Antibody design against a DUF7336 protein

The target is a DUF7336 domain-containing protein from Acidobacteriota, possibly just one domain of it.

Target sequence: MDIVYLLWYVSERENEEDTELLIGVYLSEANARDAISRLNVQPGFVDYPEGFEIHPYKIGQDHWTEGFVRIAEDQVP

Starting antibody Fv: VH: QVQLVQSGAEVKKPGSSVKVSCKVSGGTFGNYYLNWVRQAPGQGLEWMGRIFPSADDTNYAQKFQGRVTITADESTSTAYMELSSLRSEDTAVYYCARPHHRRPWDIWGQGTMVTVSS VL: DIQMTQSPSSLSASVGDRVTITCQASQDIGNSLNWYQHKPGKAPNLLISDRKKLQTGVPSRFSGSGSGTHFTFTISSLQPEDIATYYCQHVDYSNRATFGQGTKLEIK

Computed backbone of the complex, before any changes:
Amino acid sequence: MDIVYLLWYVSERENEEDTELLIGVYLSEANARDAISRLNVQPGFVDYPEGFEIHPYKIGQDHWTEGFVRIAEDQVP
Amino acid sequence: QVQLVQSGAEVKKPGSSVKVSCKVSGGTFGNYYLNWVRQAPGQGLEWMGRIFPSADDTNYAQKFQGRVTITADESTSTAYMELSSLRSEDTAVYYCARPHHRRPWDIWGQGTMVTVSS
Amino acid sequence: DIQMTQSPSSLSASVGDRVTITCQASQDIGNSLNWYQHKPGKAPNLLISDRKKLQTGVPSRFSGSGSGTHFTFTISSLQPEDIATYYCQHVDYSNRATFGQGTKLEIK
Repeated sequence: MDIVYLLWYVSERENEEDTELLIGVYLSEANARDAISRLNVQPGFVDYPEGFEIHPYKIGQDHWTEGFVRIAEDQVP
Repeated sequence: QVQLVQSGAEVKKPGSSVKVSCKVSGGTFGNYYLNWVRQAPGQGLEWMGRIFPSADDTNYAQKFQGRVTITADESTSTAYMELSSLRSEDTAVYYCARPHHRRPWDIWGQGTMVTVSS
Repeated sequence: DIQMTQSPSSLSASVGDRVTITCQASQDIGNSLNWYQHKPGKAPNLLISDRKKLQTGVPSRFSGSGSGTHFTFTISSLQPEDIATYYCQHVDYSNRATFGQGTKLEIK
């Protein structure tokens, strides 16, 4: 199976849920790291460059294979 | 709550292999990095490797390359670490760890003592 | 590979003392440095992420600072329950990790 690399940016907010941005989809980890280099000097990203994460993804495969349960007592994990 | 529950303590002879399990309950399994860390007596914490289960994507510390194999079974939400060619220096407590939401590893298993005795 | 070096290797201090532990990275790691507390018989406990972010439930006497290659962990007023070994850790964008060798903290 072909593997691609998703570059995410996760930003923690003290009074809100974390934000997640899909920056892009790349053919290699090296390409994703190049994108980090382009972005980590830009406004916002420069202040919190550790928010980048690279996740491998198999094309044509479900990456969420389980159900979920809503838990009413905590709306902010 | 997400919990990591590891298999029980093991006693092994030099030259054999050990396979430690780490079951994730109370949360999702496949789209989070899961890490293996050990601590030998009198020594510090040592990262061994990690897996991203949904992609079966692994990466190992250079020290363990060739001796460690990390796998995952999504149907049971369980990761495994197998260490081969055991030596007495491999006597340690082995931990699994992962993030709740982000990169910092805030969720740890209880640890598995592996004793290698000649 | 990135090396993480902690100082000191061990430390004795009295209750109420200010305790400082340093961590030095072999190359610039930005802010990507975490601090753990590890007590015998327990799993490691994450105290501080990304050089200074205090984790939920962690007392405010713990703090972190630094960036690049030099990082500092501080306990402003040492308490008896703070006896542990402390580790710094770097995790890169692809979840490769390195721990410092640890600092064993004891009460006089």

The site centres on a target strand running from Phe52 to Lys58, with nonpolar side chains and several acidic residues nearby. Numbering is sequential along each chain and follows no antibody scheme. All structures and changes in binding described here are computed predictions, not measurements.

Trial 1. Heavy-chain His101 has no steady target contact, while light-chain Ser94 hydrogen-bonds to target Glu29 and Arg33. What does heavy-chain H101L/light-chain S94R do?

Result: It ranks far worse, so the starting design remains the template, meaning the best design so far. No reliable pose emerges. Arginine may be repelled by target Arg33, but either replacement could be responsible.

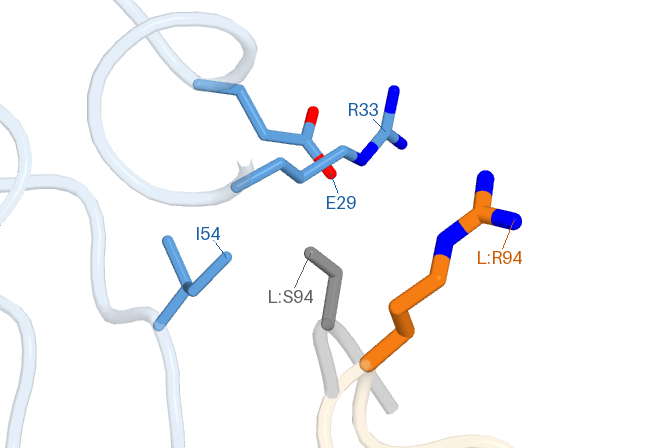
Light-chain S94R is shown with the old side chain gray, the new one orange, and target Glu29, Arg33 and Ile54 blue. In every panel, a dashed line is a polar contact in that particular model; only those that persist from model to model count as bonds in the text.

Trial 2. Heavy-chain Tyr33 hydrogen-bonds to the target's Ile54 backbone and rests against its His55; light-chain Lys53 forms a salt bridge with target Glu12. How does heavy-chain Y33L/light-chain K53W fare?

Result: The pair is expected to hurt. Its geometry is uncertain, but neither new side chain could reproduce the old polar interaction, which may explain the loss.

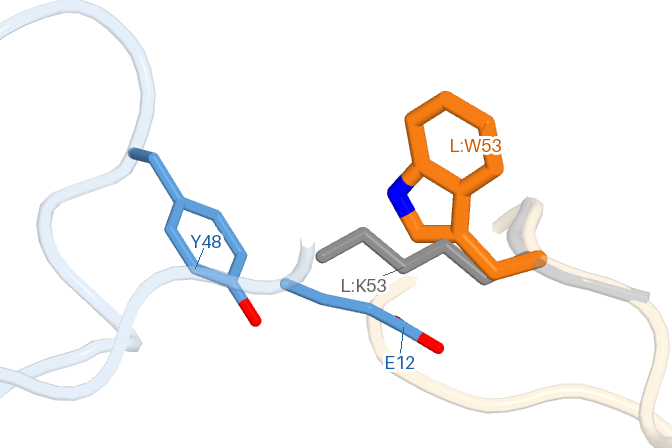
Light-chain K53W is overlaid on the template pose near target Glu12 and Tyr48.

Trial 3. Heavy-chain Arg103 touches target Glu50 and Glu53, hydrogen-bonding to the former's backbone and, through its own backbone, to the latter. What follows from R103K?

Result: The ranking barely moves, and arginine stays. Lysine keeps the bond to the target's Glu50 backbone and contact with Glu53, suggesting that either long, positive side chain suits this acidic patch.

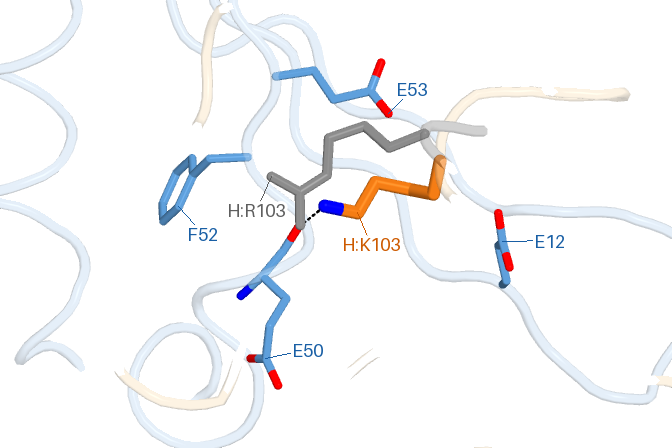
Heavy-chain R103K appears with target Glu12, Glu50, Phe52 and Glu53.

Trial 4. Heavy-chain Phe52 lies against target His55 and Pro56, while heavy-chain Asp56 has no consistent partner. What about F52L/D56G?

Result: The variant is far inferior by the score and cannot be placed reliably. Leucine may sacrifice aromatic packing, or glycine may loosen the CDR-H2 loop.

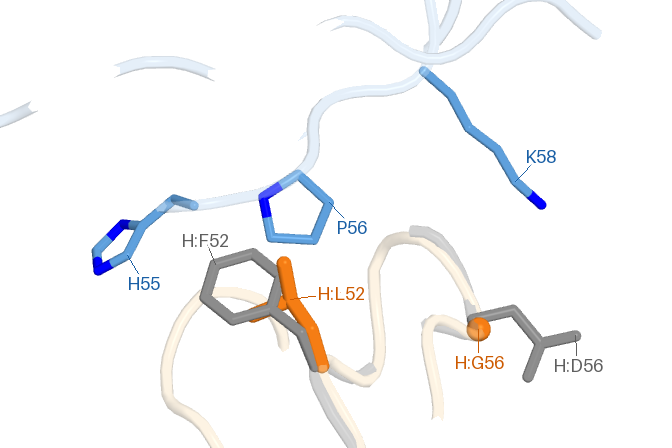
Heavy-chain F52L/D56G is overlaid on the template pose beside target His55, Pro56 and Lys58.

Trial 5. Heavy-chain Arg102 touches target Val10, and light-chain Asn31 touches target Glu50. How does heavy-chain R102Y/light-chain N31H compare?

Result: It ranks far worse. Without a dependable pose, contacts neither explain the drop nor assign it to one replacement.

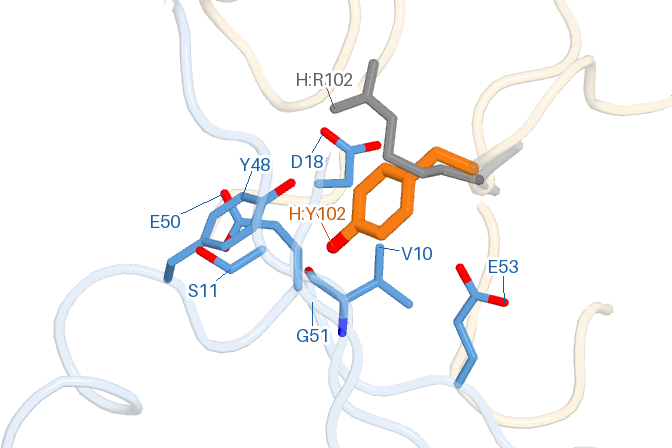
Heavy-chain R102Y is overlaid on the template pose near target Val10, Asp18 and Glu53.

Trial 6. Heavy-chain Thr28 makes no lasting contact, while heavy-chain Ala55 sits against target Pro56. What is the effect of T28I/A55Y?

Result: It is expected to hurt greatly. The pose is unresolved; tyrosine may be too bulky for this spot, although its effect is not isolated.

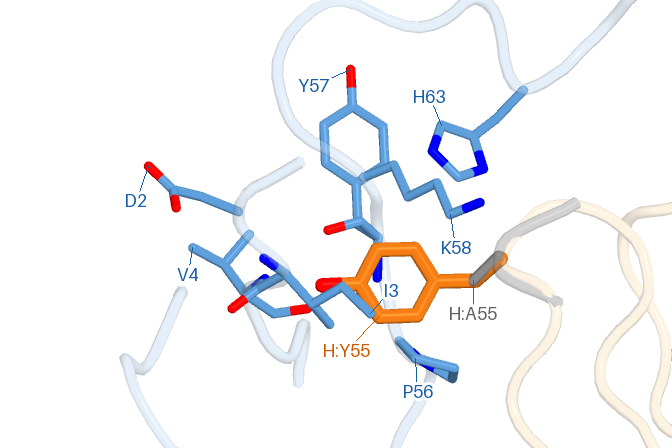
Heavy-chain A55Y is overlaid on the template pose near target Ile3, Pro56, Tyr57 and Lys58.

Trial 7. What happens when that same alanine beside target Pro56 changes alone, through heavy-chain A55D?

Result: The design ranks worse, with no trustworthy pose. Holding a charge against the nonpolar proline ring probably carries a cost for shedding water.

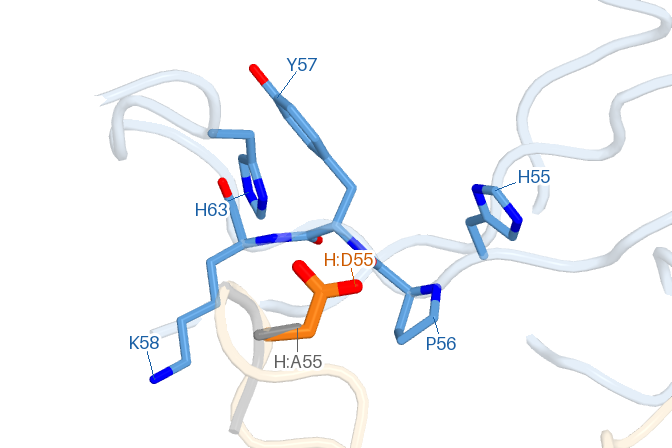
Heavy-chain A55D is overlaid on the template pose near target Pro56, Tyr57 and Lys58.

Trial 8. Light-chain Asp50 hydrogen-bonds to target Tyr48 and touches the like-charged target Glu50. Does D50E matter?

Result: The two designs rank about level, and aspartate stays. Glutamate retains the like-charge contact but loses the hydrogen bond, and the heavy-chain Arg103 backbone bond to target Glu53 also disappears. Neither bond seems decisive here.

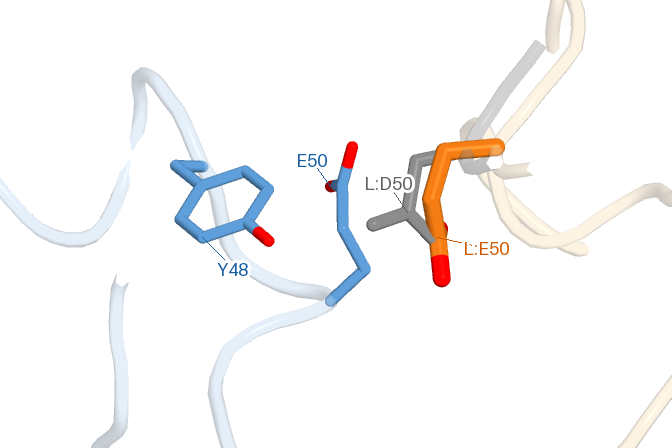
Light-chain D50E appears with target Tyr48 and Glu50.

Trial 9. Heavy-chain Ser54 grazes target Lys58, Gln61 and His63, heavy-chain Arg102 meets target Val10, and light-chain Asp50 meets target Tyr48 and Glu50. What comes of heavy-chain S54A/R102W with light-chain D50T?

Result: The combination is inferior by the score. Its placement is uncertain, leaving the cause open.

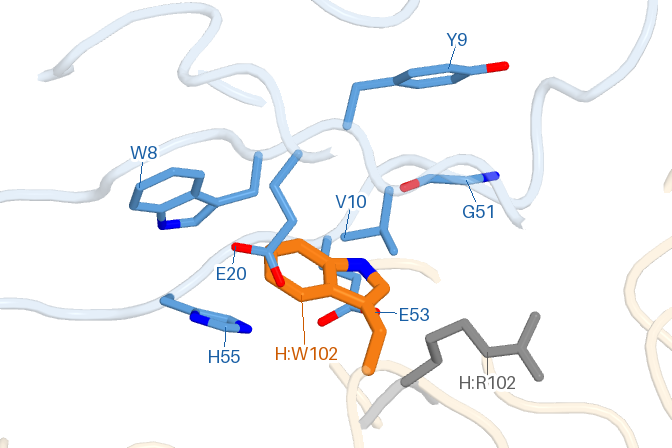
Heavy-chain R102W is overlaid on the template pose near target Trp8, Val10, Glu20 and His55.

Trial 10. Light-chain Asp50 bonds to target Tyr48, and light-chain Ser94 to target Glu29 and Arg33. Where does D50K/S94H rank?

Result: It ranks far worse and yields no reliable pose. Lysine might attract target Glu50, but poor fit or lost hydrogen bonds at either position could outweigh that.

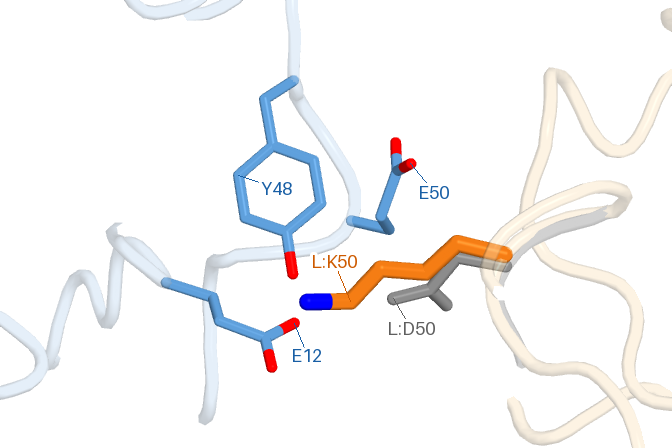
Light-chain D50K is overlaid on the template pose near target Glu12, Tyr48 and Glu50.

Trial 11. Heavy-chain Ala55 touches only target Pro56. What does A55V do?

Result: It ranks better and becomes the template. Valine reaches target Pro56, Tyr57 and Lys58, although light-chain Ser94 loses its bond to target Arg33. A modest nonpolar extension probably adds packing without aspartate's charge or tyrosine's bulk.

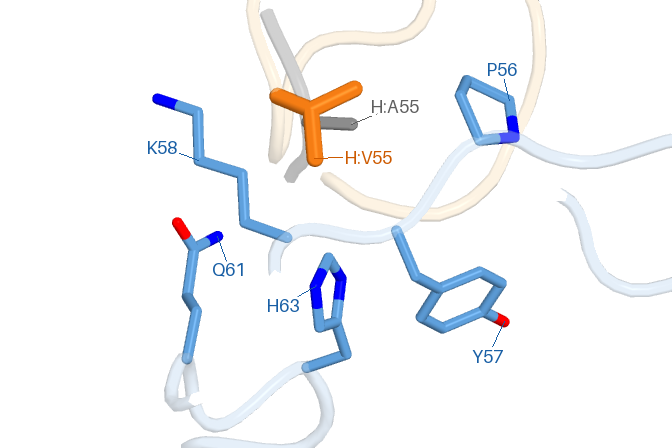
Heavy-chain A55V appears with target Pro56, Tyr57 and Lys58.

Trial 12. In this template, heavy-chain Asn31 hydrogen-bonds to the backbone and side chain of target His63. Heavy-chain Arg102 touches target Val10 and forms salt bridges with target Glu20 and Glu53. How does N31D/R102Y fare?

Result: The pair is expected to help, and both are carried forward. Aspartate keeps the side-chain bond to target His63, while tyrosine lies against target Trp8, Val10, Glu20 and His55. Broader packing may repay the lost salt bridges, though neither replacement is isolated. The loss in trial 5, which also includes R102Y, may therefore reflect light-chain N31H or the different template.

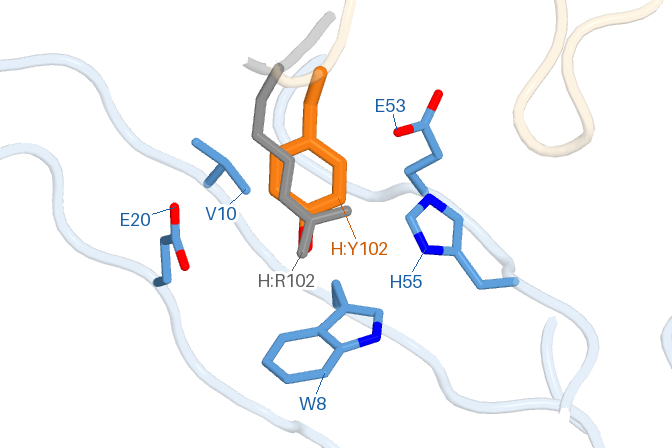
Heavy-chain R102Y appears with target Trp8, Val10, Glu20, Glu53 and His55.

Trial 13. Heavy-chain Val55 now touches target Ile3, Pro56, Tyr57 and Lys58, heavy-chain His101 brushes target Glu20, and light-chain Ser94 bonds to target Glu29. What about heavy-chain V55A/H101K with light-chain S94Y?

Result: Superior by the score, this becomes the template. Lysine forms a salt bridge with target Asp18, and tyrosine covers target Tyr5, Glu29, Ile54 and Pro56. These gains plausibly outweigh alanine's retreat to touching only Pro56; the reversal itself need not be helpful.

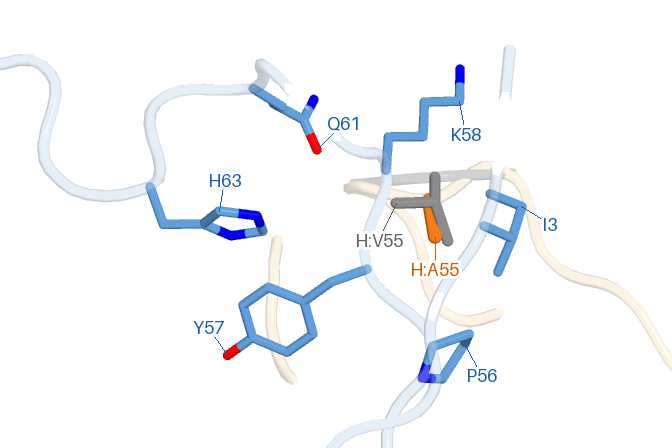
Heavy-chain V55A appears with target Ile3, Pro56, Tyr57 and Lys58.

Trial 14. Heavy-chain Tyr33 bonds to the target's Ile54 backbone and touches its His55, while heavy-chain Lys101 pairs with target Asp18. What does Y33F/K101R change?

Result: The ranking is essentially unchanged, so the template stands. Phenylalanine contacts target His55 and Pro56 without the hydrogen bond, and arginine only skims target Asp18 and Glu20. Ring packing may compensate, but the contacts do not clearly explain the tie.

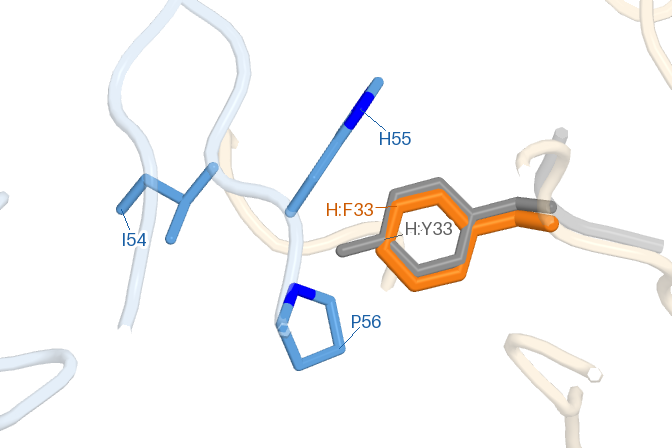
Heavy-chain Y33F appears with target Ile54, His55 and Pro56.

Trial 15. Heavy-chain Phe52 rests on target His55, Pro56 and Tyr57, while light-chain Gln55 has no regular target contact. How does heavy-chain F52W/light-chain Q55H compare?

Result: It ranks better, and both replacements are kept. Tryptophan preserves the packing and adds a hydrogen bond to the target's Pro56 backbone, although heavy-chain Tyr33 and Arg103 lose packing against target His55 and Glu53, respectively. Histidine makes no steady contact, so tryptophan, with its ring NH, is the likelier but unproven contributor.

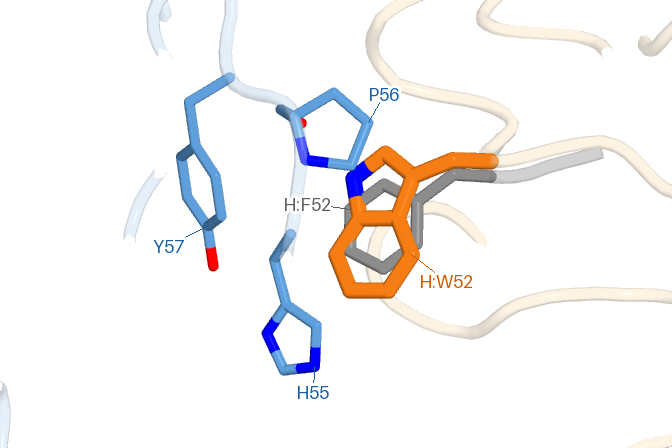
Heavy-chain F52W appears with target His55, Pro56 and Tyr57.

The best design overall carries heavy-chain N31D/F52W/H101K/R102Y and light-chain Q55H/S94Y. It ranks far better than the start, and its interface is predicted with moderate confidence.

Final sequence: VH: QVQLVQSGAEVKKPGSSVKVSCKVSGGTFGDYYLNWVRQAPGQGLEWMGRIWPSADDTNYAQKFQGRVTITADESTSTAYMELSSLRSEDTAVYYCARPHKYRPWDIWGQGTMVTVSS VL: DIQMTQSPSSLSASVGDRVTITCQASQDIGNSLNWYQHKPGKAPNLLISDRKKLHTGVPSRFSGSGSGTHFTFTISSLQPEDIATYYCQHVDYYNRATFGQGTKLEIK

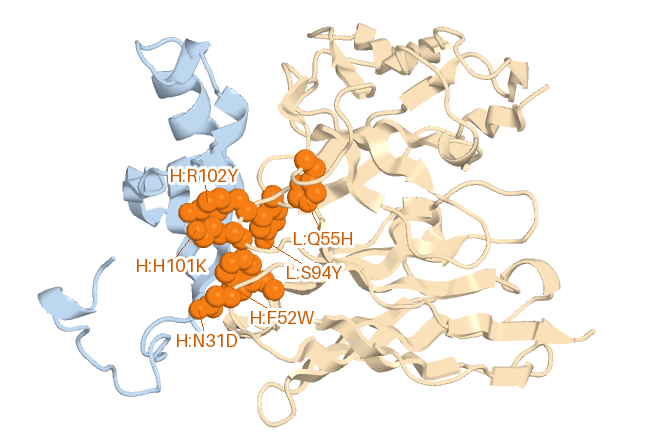
The final complex shows the target in pale blue and the binder in pale orange, with side chains that differ from the start as orange spheres.

The predictions favor aromatic side chains along the target's central strand: heavy-chain Tyr33 and Trp52, and light-chain Tyr94 and the unvaried Tyr93. Together they cover target Phe52 and Ile54 through Tyr57, and all but Tyr94 hydrogen-bond to the target backbone. Near the target's acidic residues, the predictions favor positive side chains at heavy-chain 101 and 103, flanking a tyrosine that finally hydrogen-bonds to target Asp18 and Glu20. Heavy-chain Asp31 and light-chain Asp50 supply polar partners for target His63 and Tyr48, respectively.

Heavy-chain 55 appears best kept small and nonpolar, avoiding aspartate and probably tyrosine. More tentatively, because they are tested only in combinations, the predictions disfavor leucine at heavy-chain 33 or 52, histidine at light-chain 31, and arginine or histidine at light-chain 94.